# A helical minibinder against an Azotobacter DUF1654 protein

## The starting design and its site

The starting design was a helical minibinder of 78 residues, set against a DUF1654 domain-containing protein from the Azotobacter group. All structures and binding effects described here were predicted by computation, and none was measured.

Target sequence: MSFRAPVISHQNQISSYHRLVRRINHQVLSSPKAMAERQAILAPGPRDYPEDWERLLGEIEESDNVEMTRREDGSIHIRWSWPEQ

Starting design: MLSPEERARELLRIVDEHPDELDAELARAGISTRAWIRFVFDYAANGERIARGEGPAETRRIFRALRRLAARLRRRAR

A model of the two together, with the target as the first chain:
Amino acid sequence: MSFRAPVISHQNQISSYHRLVRRINHQVLSSPKAMAERQAILAPGPRDYPEDWERLLGEIEESDNVEMTRREDGSIHIRWSWPEQ
Amino acid sequence: MLSPEERARELLRIVDEHPDELDAELARAGISTRAWIRFVFDYAANGERIARGEGPAETRRIFRALRRLAARLRRRAR
Repeated sequence: MSFRAPVISHQNQISSYHRLVRRINHQVLSSPKAMAERQAILAPGPRDYPEDWERLLGEIEESDNVEMTRREDGSIHIRWSWPEQ
Repeated sequence: MLSPEERARELLRIVDEHPDELDAELARAGISTRAWIRFVFDYAANGERIARGEGPAETRRIFRALRRLAARLRRRAR
């Protein structure tokens, strides 16, 4: 018997954060310029919740290898480095 | 040896087509959101070096987990 019932709750507010993270990952990985320059401009999309965006910024700010600067339009500039081993 | 673009494309395929399996693998491997975001930046910058086994130990651990996931997903797709 296969279940396809939509009993999955919409407590997927965590899922909206994961969707934001995936969108940002996609932006970086699909940009040869970002990869070559080790920098990117990230901005919240019209469908992103403000609390998810703030959470993401907090996660990025905690990284030792990332420098982050807020731009006047509300976007952020990030630059990252390759850690020496 | 894959080019940087080919490696990015492969990772994007997993992110786009199998987001729930990716999330589950990260949770099983104990990879935090911070570590994952950091890994994506490292991979964007130096994916071919990571594929050769270079880089921080945590970055290499995450890459190995992704390779195991990718292999499992290919097996299921057949």

The binder's third helix ran through the middle of the interface. Its Phe41 sat among the target's Val28, Val66, Ile78 and Trp80, its Val40 rested on target Asn25 and Leu29, and its Arg34 formed a salt bridge with target Glu62. On one side, the binder's first helix lay along target Arg22, His26 and Leu29. On the other, its fourth helix and neighbouring loops gathered around target Trp82.

## Around target Trp82

The first variant changed binder isoleucine 50 to valine and alanine 51 to glycine, both in the fourth helix. Ile50 had touched target Trp82, whereas Ala51 had no regular partner. Predicted affinity rose, and both substitutions were carried forward. Val50 still met Trp82, while binder Asp42 left that ring for target Pro83 and a hydrogen bond with target Asn65. Hydrogen bonds to target Arg38 and Trp80 were lost. The smaller residues may have let the binder settle differently.

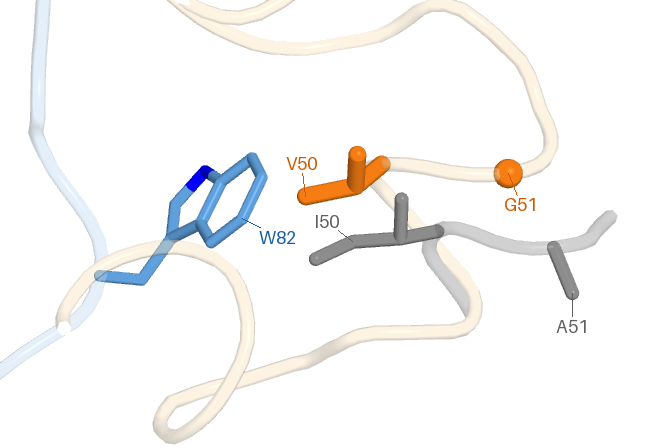
Isoleucine 50 to valine and alanine 51 to glycine near target Trp82, with old side chains in gray, new ones in orange and target residues in blue. The close-ups each come from a single predicted structure, whose polar contacts are dashed; a bond that most other predictions lack is treated as absent in the text.

Changing binder valine 50 to isoleucine restored the original side chain against target Trp82 while keeping Gly51. This variant underperformed the best design so far in silico. Ile50 also reached Trp82, but binder Asp42 and Pro56 lost contact with target Pro83. Valine was therefore preferred in its own right, perhaps because isoleucine's extra carbon displaced the surrounding packing.

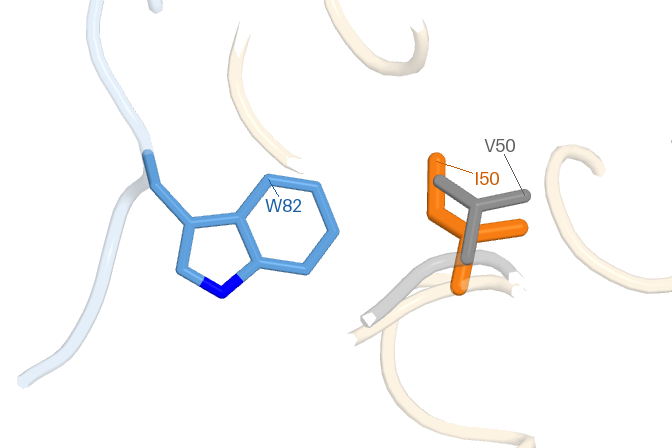
Valine 50 to isoleucine beside target Trp82.

Binder arginine 49, which also leaned on target Trp82, was changed to glutamate. Predicted affinity fell. Glu49 only grazed the ring, and binder Asp42 lost its hydrogen bond to target Asn65. A long, positively charged side chain can lie favorably on an aromatic face, and a shorter, acidic one was probably a poor substitute.

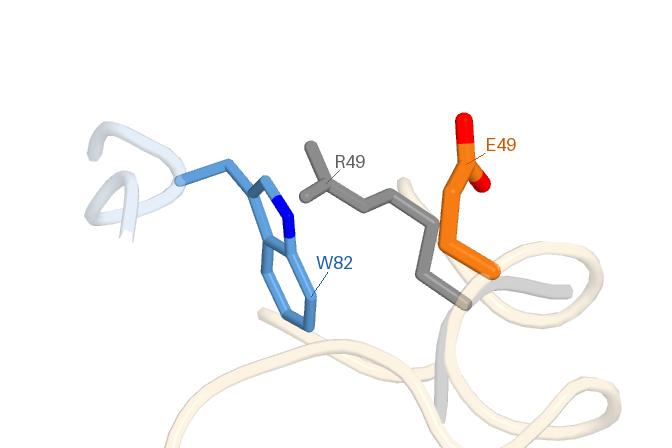
Arginine 49 to glutamate beside target Trp82.

## Along the target helix from Tyr17 to Leu29

In the binder's first helix, leucine 11, a neighbour of target Leu29, was changed to lysine. Predicted affinity was essentially unchanged, and leucine was retained. Lys11 found no lasting partner, but binder Tyr43 came against Leu29, which may have compensated for the lost hydrophobic contact.

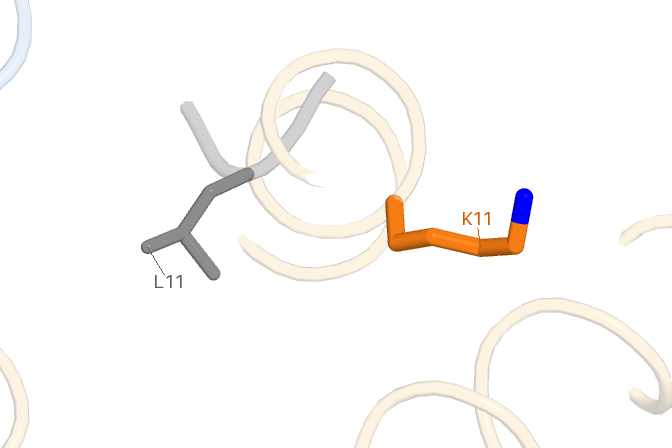
Leucine 11 to lysine, with the earlier binder superimposed on the new pose.

Binder isoleucine 37, which rested on target Val21 from the third helix, was changed to arginine. Predicted affinity was far lower, and the binder could no longer be placed reliably. The likely difficulty was fitting a long, charged side chain against a nonpolar surface that offered little in exchange for its bound water.

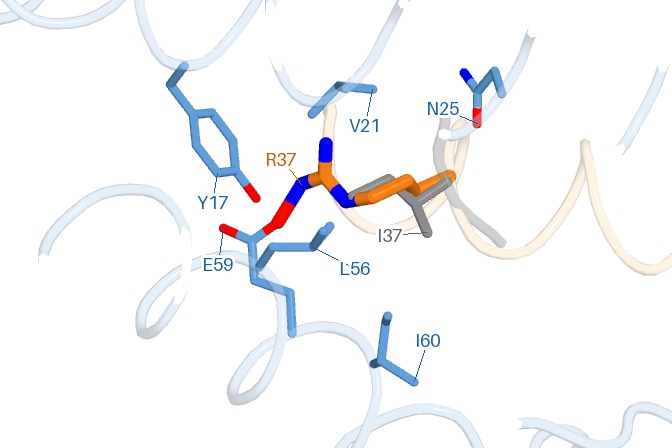
Isoleucine 37 to arginine among target Tyr17, Val21, Asn25, Leu56, Glu59 and Ile60.

In the second helix, binder aspartate 23 was changed to leucine. The aspartate had formed a salt bridge with target Arg22. The variant outperformed the best design so far in silico and replaced it. Leu23 lay against target His18, suggesting that covering this ring was worth more than an ion pair that had to compete with water.

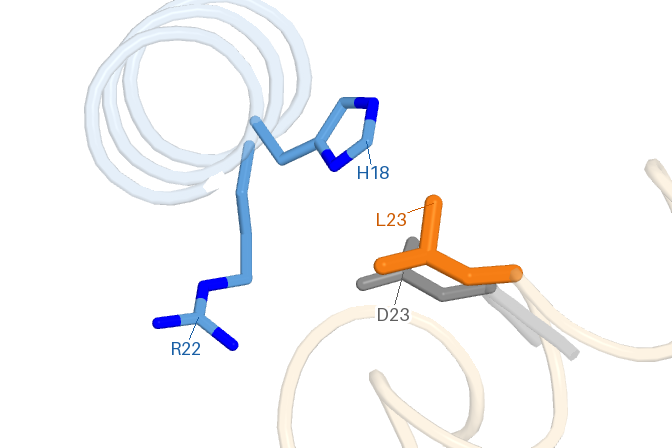
Aspartate 23 to leucine near target His18 and Arg22.

Binder leucine 23, now on target His18, was then changed to methionine. Predicted affinity fell sharply. Met23 still touched His18, although the distant hydrogen bond between binder Asp42 and target Asn65 disappeared. Leucine's branched shape may have fitted better than a flexible chain, but the local contacts did not explain so large a loss.

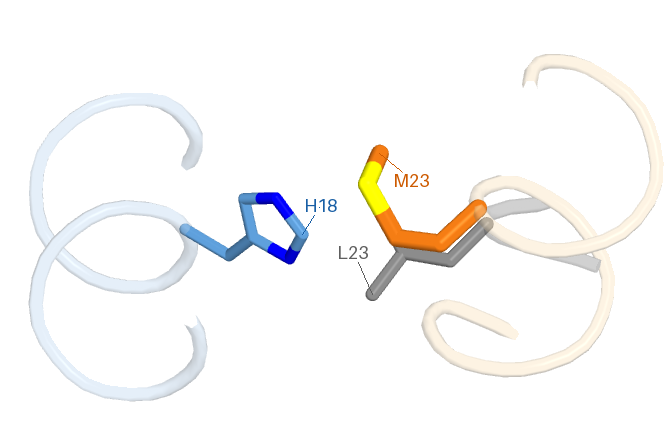
Leucine 23 to methionine beside target His18.

## The flanks near target Pro83 and Arg22

One variant combined binder aspartate 42 to tryptophan with glutamate 54 to methionine. Asp42 had hydrogen-bonded to target Asn65 and touched Pro83, while Glu54, in a loop, only brushed target Trp82. Predicted affinity was much lower, and no dependable arrangement of the complex emerged. Replacing a small hydrogen-bonding group with a bulky ring could have crowded the interface, but the effects of the two substitutions could not be separated.

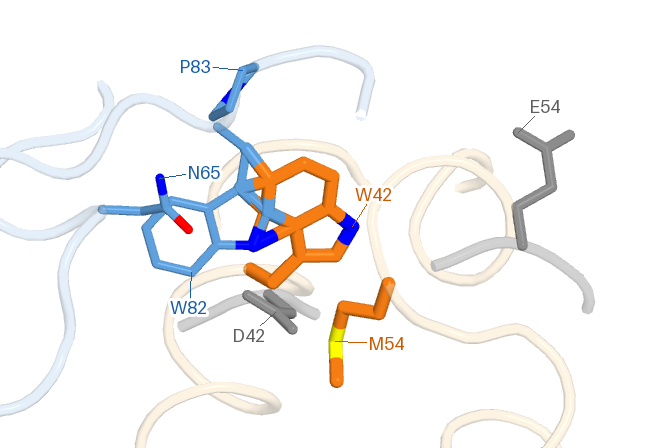
Aspartate 42 to tryptophan and glutamate 54 to methionine, with target Asn65, Trp82 and Pro83.

On the opposite flank, binder valine 15 to alanine shortened a side chain that had touched target Arg22. Predicted affinity was higher, and the substitution was kept. Ala15 made no persistent contact itself, but the adjacent Asp16 gained a salt bridge and a backbone hydrogen bond with Arg22, and binder Tyr43 met target Leu29. Binder Glu5 and Ala8 lost contacts, so removing bulk may have let the first helix shift toward the arginine.

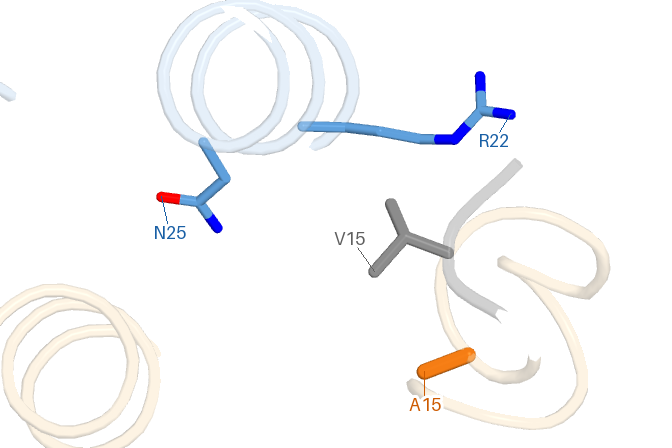
Valine 15 to alanine near target Arg22 and Asn25.

Binder glutamate 54, with its glancing contact on target Trp82, was next changed alone, to histidine. The variant underperformed badly in silico and had no trustworthy position on the target. So slight a contact did not account for this. Both variants lacking Glu54 had fared poorly, which could reflect a role for its charge or for the shape of its loop.

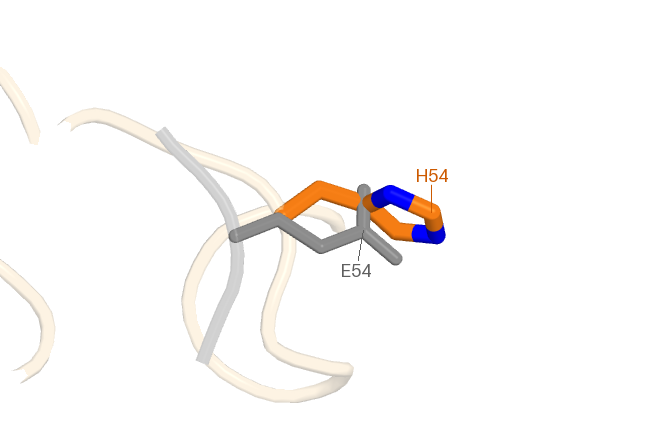
Glutamate 54 to histidine in a loop of the binder.

## The binder's central helix

Binder phenylalanine 39 to alanine was paired with tyrosine 43 to phenylalanine. Phe39 had no consistent contact with the target, whereas Tyr43 lay on target Leu29 and Met35. Predicted affinity was lower. Phe43 kept Leu29 but lost Met35, Ala39 remained out of contact, and binder Asp16 and Pro19 parted from target Arg22. Either the missing hydroxyl or altered packing within the binder might have been responsible.

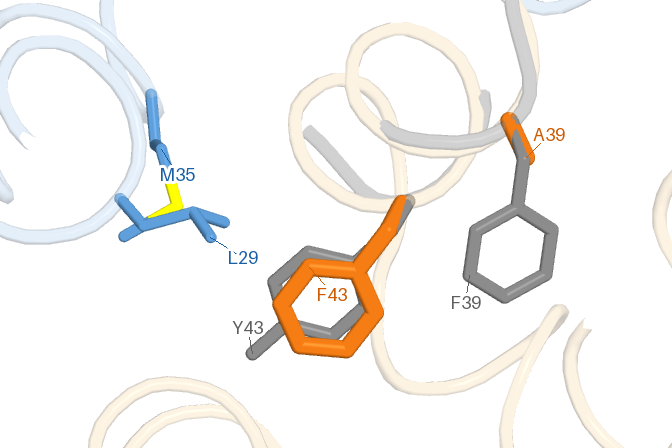
Tyrosine 43 to phenylalanine and phenylalanine 39 to alanine, with target Leu29 and Met35.

At the end of this helix, binder alanine 45 was changed to glutamate. The alanine had sat against target Ser81 and Trp82 and shared a backbone hydrogen bond with target Arg38. Predicted affinity fell steeply, leaving the binding geometry uncertain. Although the arginine offered an opposite charge, there was probably too little room for glutamate.

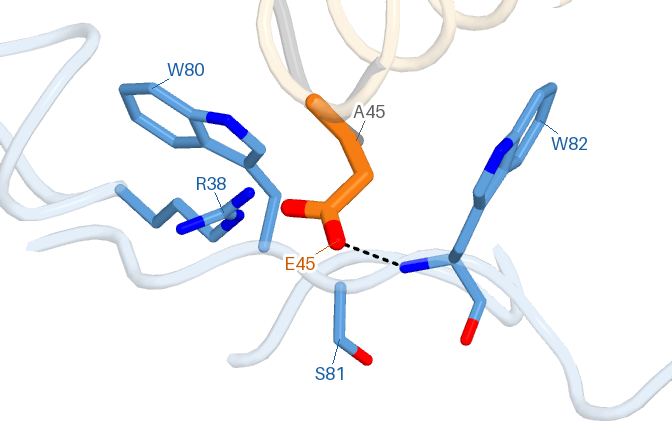
Alanine 45 to glutamate among target Arg38, Trp80, Ser81 and Trp82.

Another variant changed binder arginine 38 to leucine and valine 40 to lysine. Arg38 had touched target Ser63, and Val40 had covered target Asn25 and Leu29. The pair underperformed by a wide margin in silico and gave no reliable model of the complex. A lysine charge buried against Leu29 was a plausible cause, though the loss of the arginine may also have mattered.

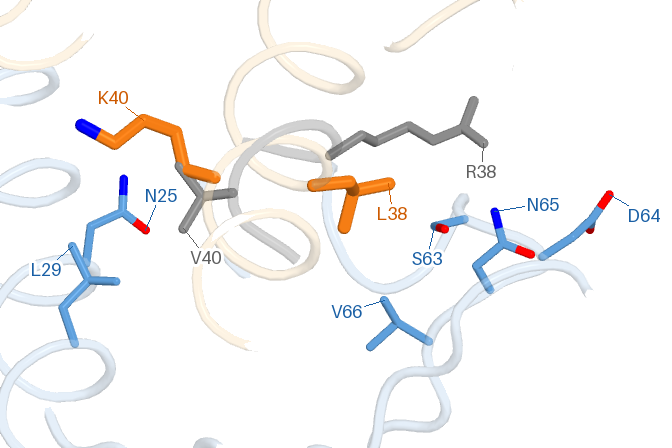
Arginine 38 to leucine and valine 40 to lysine, with target Asn25, Leu29 and Ser63 through Val66.

Binder valine 40 to alanine, made alone, reduced the side chain facing target Asn25 and Leu29. Predicted affinity was far lower. Ala40 still reached both residues, and binder Thr33 and Ile37 gained contacts with target Val21 and Leu56, respectively. A methyl group presumably filled the space less completely than valine. Together with the lysine variant, this suggested a need for a nonpolar side chain of about valine's size.

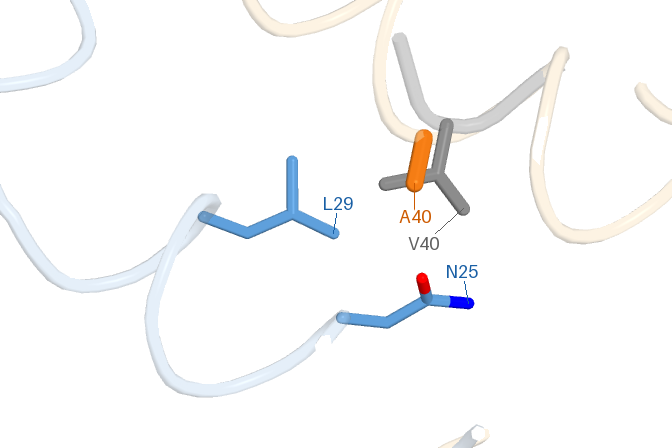
Valine 40 to alanine against target Asn25 and Leu29.

Binder phenylalanine 41, by now seated among target Ile60, Val66, Ile78 and Trp80, was changed to methionine. A large fall in predicted affinity followed. Met41 retained only Trp80, and a new hydrogen bond between binder Asp16 and target His26 did not make up the difference. The pocket appeared to need the breadth and rigidity of a ring as well as hydrophobic character.

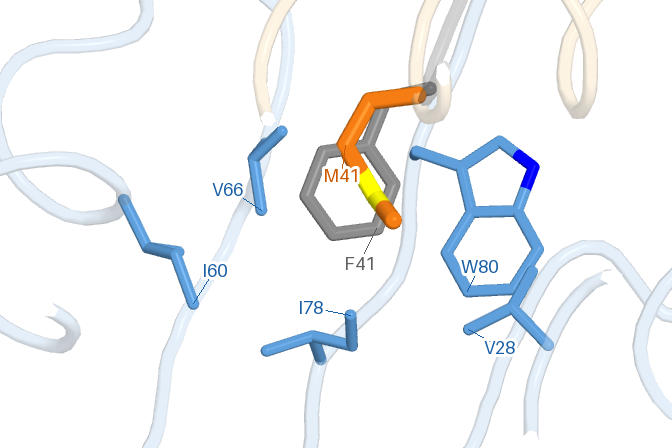
Phenylalanine 41 to methionine among target Val28, Ile60, Val66, Ile78 and Trp80.

## The binder's surrounding helices

Binder aspartate 16, the salt-bridge partner of target Arg22, was changed to tyrosine. Predicted affinity stayed about level, so aspartate remained. Tyr16 preserved the backbone hydrogen bond to Arg22 and lay against both that residue and target His26, while binder Phe41 lost target Val66. The added aromatic packing may have roughly balanced the losses.

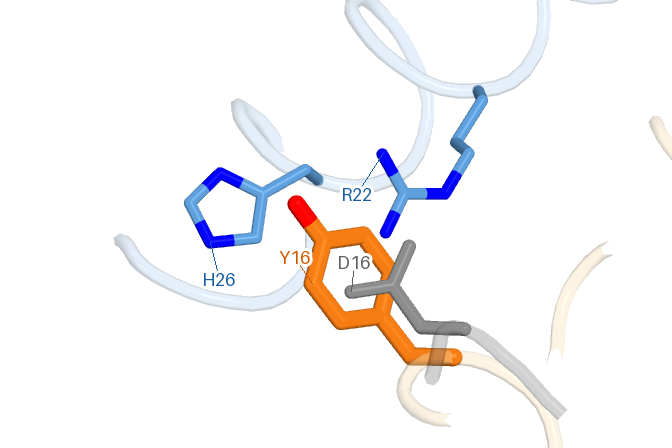
Aspartate 16 to tyrosine near target Arg22 and His26.

Binder alanine 57, at the start of the fifth helix and without a stable target contact, was changed to proline. Predicted affinity rose, making this the best design so far. Pro57 also stayed clear of the target, but binder Arg38 gained a hydrogen bond with target Asn65, and binder Pro19 reached target Ile14. Proline restricts the backbone and often suits the first turn of a helix, so the benefit was probably indirect.

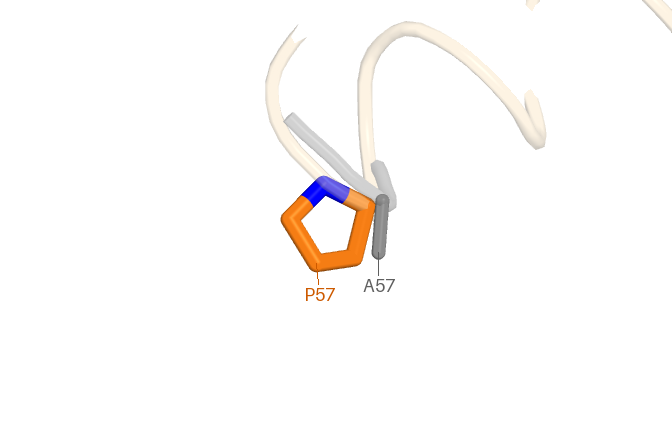
Alanine 57 to proline in the binder.

In the first helix, binder leucine 12, then only marginally in contact with target Leu29, was changed to serine. The variant greatly underperformed in silico, and its placement on the target was unresolved. The faint contact offered little explanation. Leucine may have supported the binder's own helical packing in a way that a small polar residue could not.

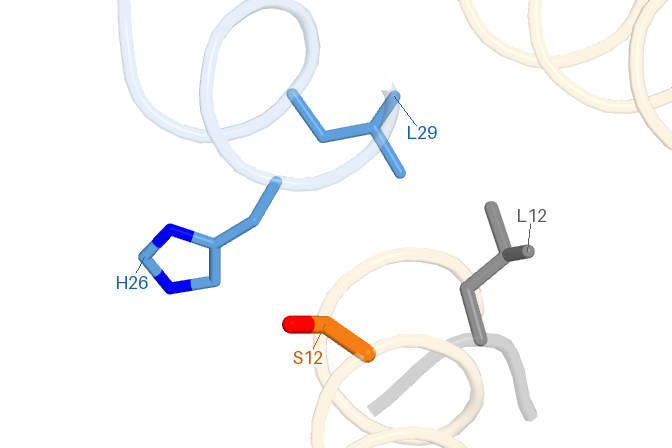
Leucine 12 to serine near target His26 and Leu29, with the variant superimposed on the earlier design's pose.

Binder leucine 23, which now touched target Ile14 as well as His18, was changed to serine. Predicted affinity fell. Ser23 scarcely reached His18, binder Thr33 lost its hydrogen bond to that histidine, and binder Pro19 left Ile14. Serine was probably too small to cover the patch. Because methionine had caused a larger fall, leucine's advantage seemed to depend on shape as well as hydrophobicity.

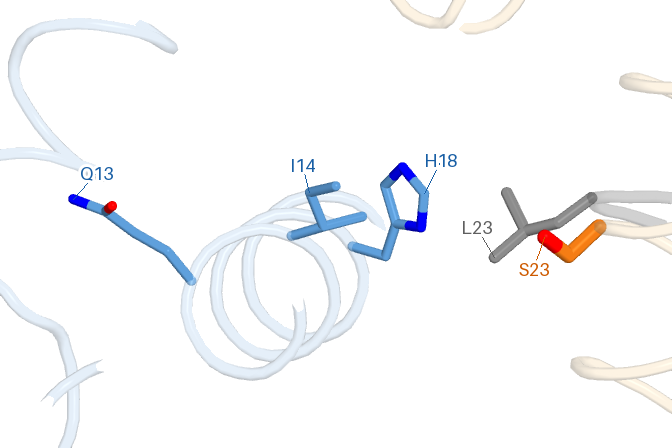
Leucine 23 to serine near target Gln13, Ile14 and His18.

## The interface as a whole

The best design overall carried valine 15 to alanine, aspartate 23 to leucine, isoleucine 50 to valine, alanine 51 to glycine and alanine 57 to proline. Of these, the glycine's contribution was never assessed alone. The design's predicted affinity was far higher than that of the starting design, and its interface was modelled with confidence.

Final design: MLSPEERARELLRIADEHPDELLAELARAGISTRAWIRFVFDYAANGERVGRGEGPPETRRIFRALRRLAARLRRRAR

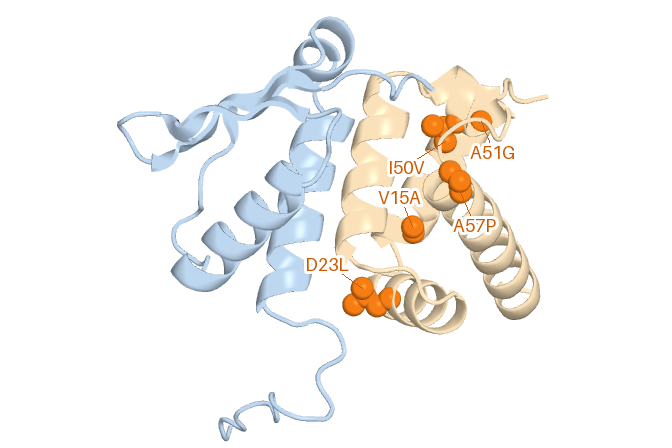
The final complex, with the target in pale blue, the binder in pale orange and side chains that differ from the start as orange spheres.

The predictions favored a binder whose central helix presented closely fitted nonpolar side chains: Ile37 on target Val21, Val40 on target Asn25 and Leu29, and the ring of Phe41 among target Ile60, Val66, Ile78 and Trp80. Around target Trp82, they preferred a small residue at binder position 45, arginine at 49 and valine at 50. At the other end, they preferred binder Leu23 against target Ile14 and His18, and a small residue at position 15, with either aspartate or tyrosine at 16 to engage target Arg22. Binder Arg38 and Asp42 hydrogen-bonded to target Asn65, and binder Tyr43 covered target Leu29 and Met35, although these residues were changed only in paired substitutions.

The predictions argued against introducing charge at binder positions 37 and 45, reversing it at 49, shrinking Val40, and using methionine in place of Leu23 or Phe41. They also favored Leu12, Glu54 and Pro57, binder residues that had little or no contact with the target but may have held the binding surface in shape.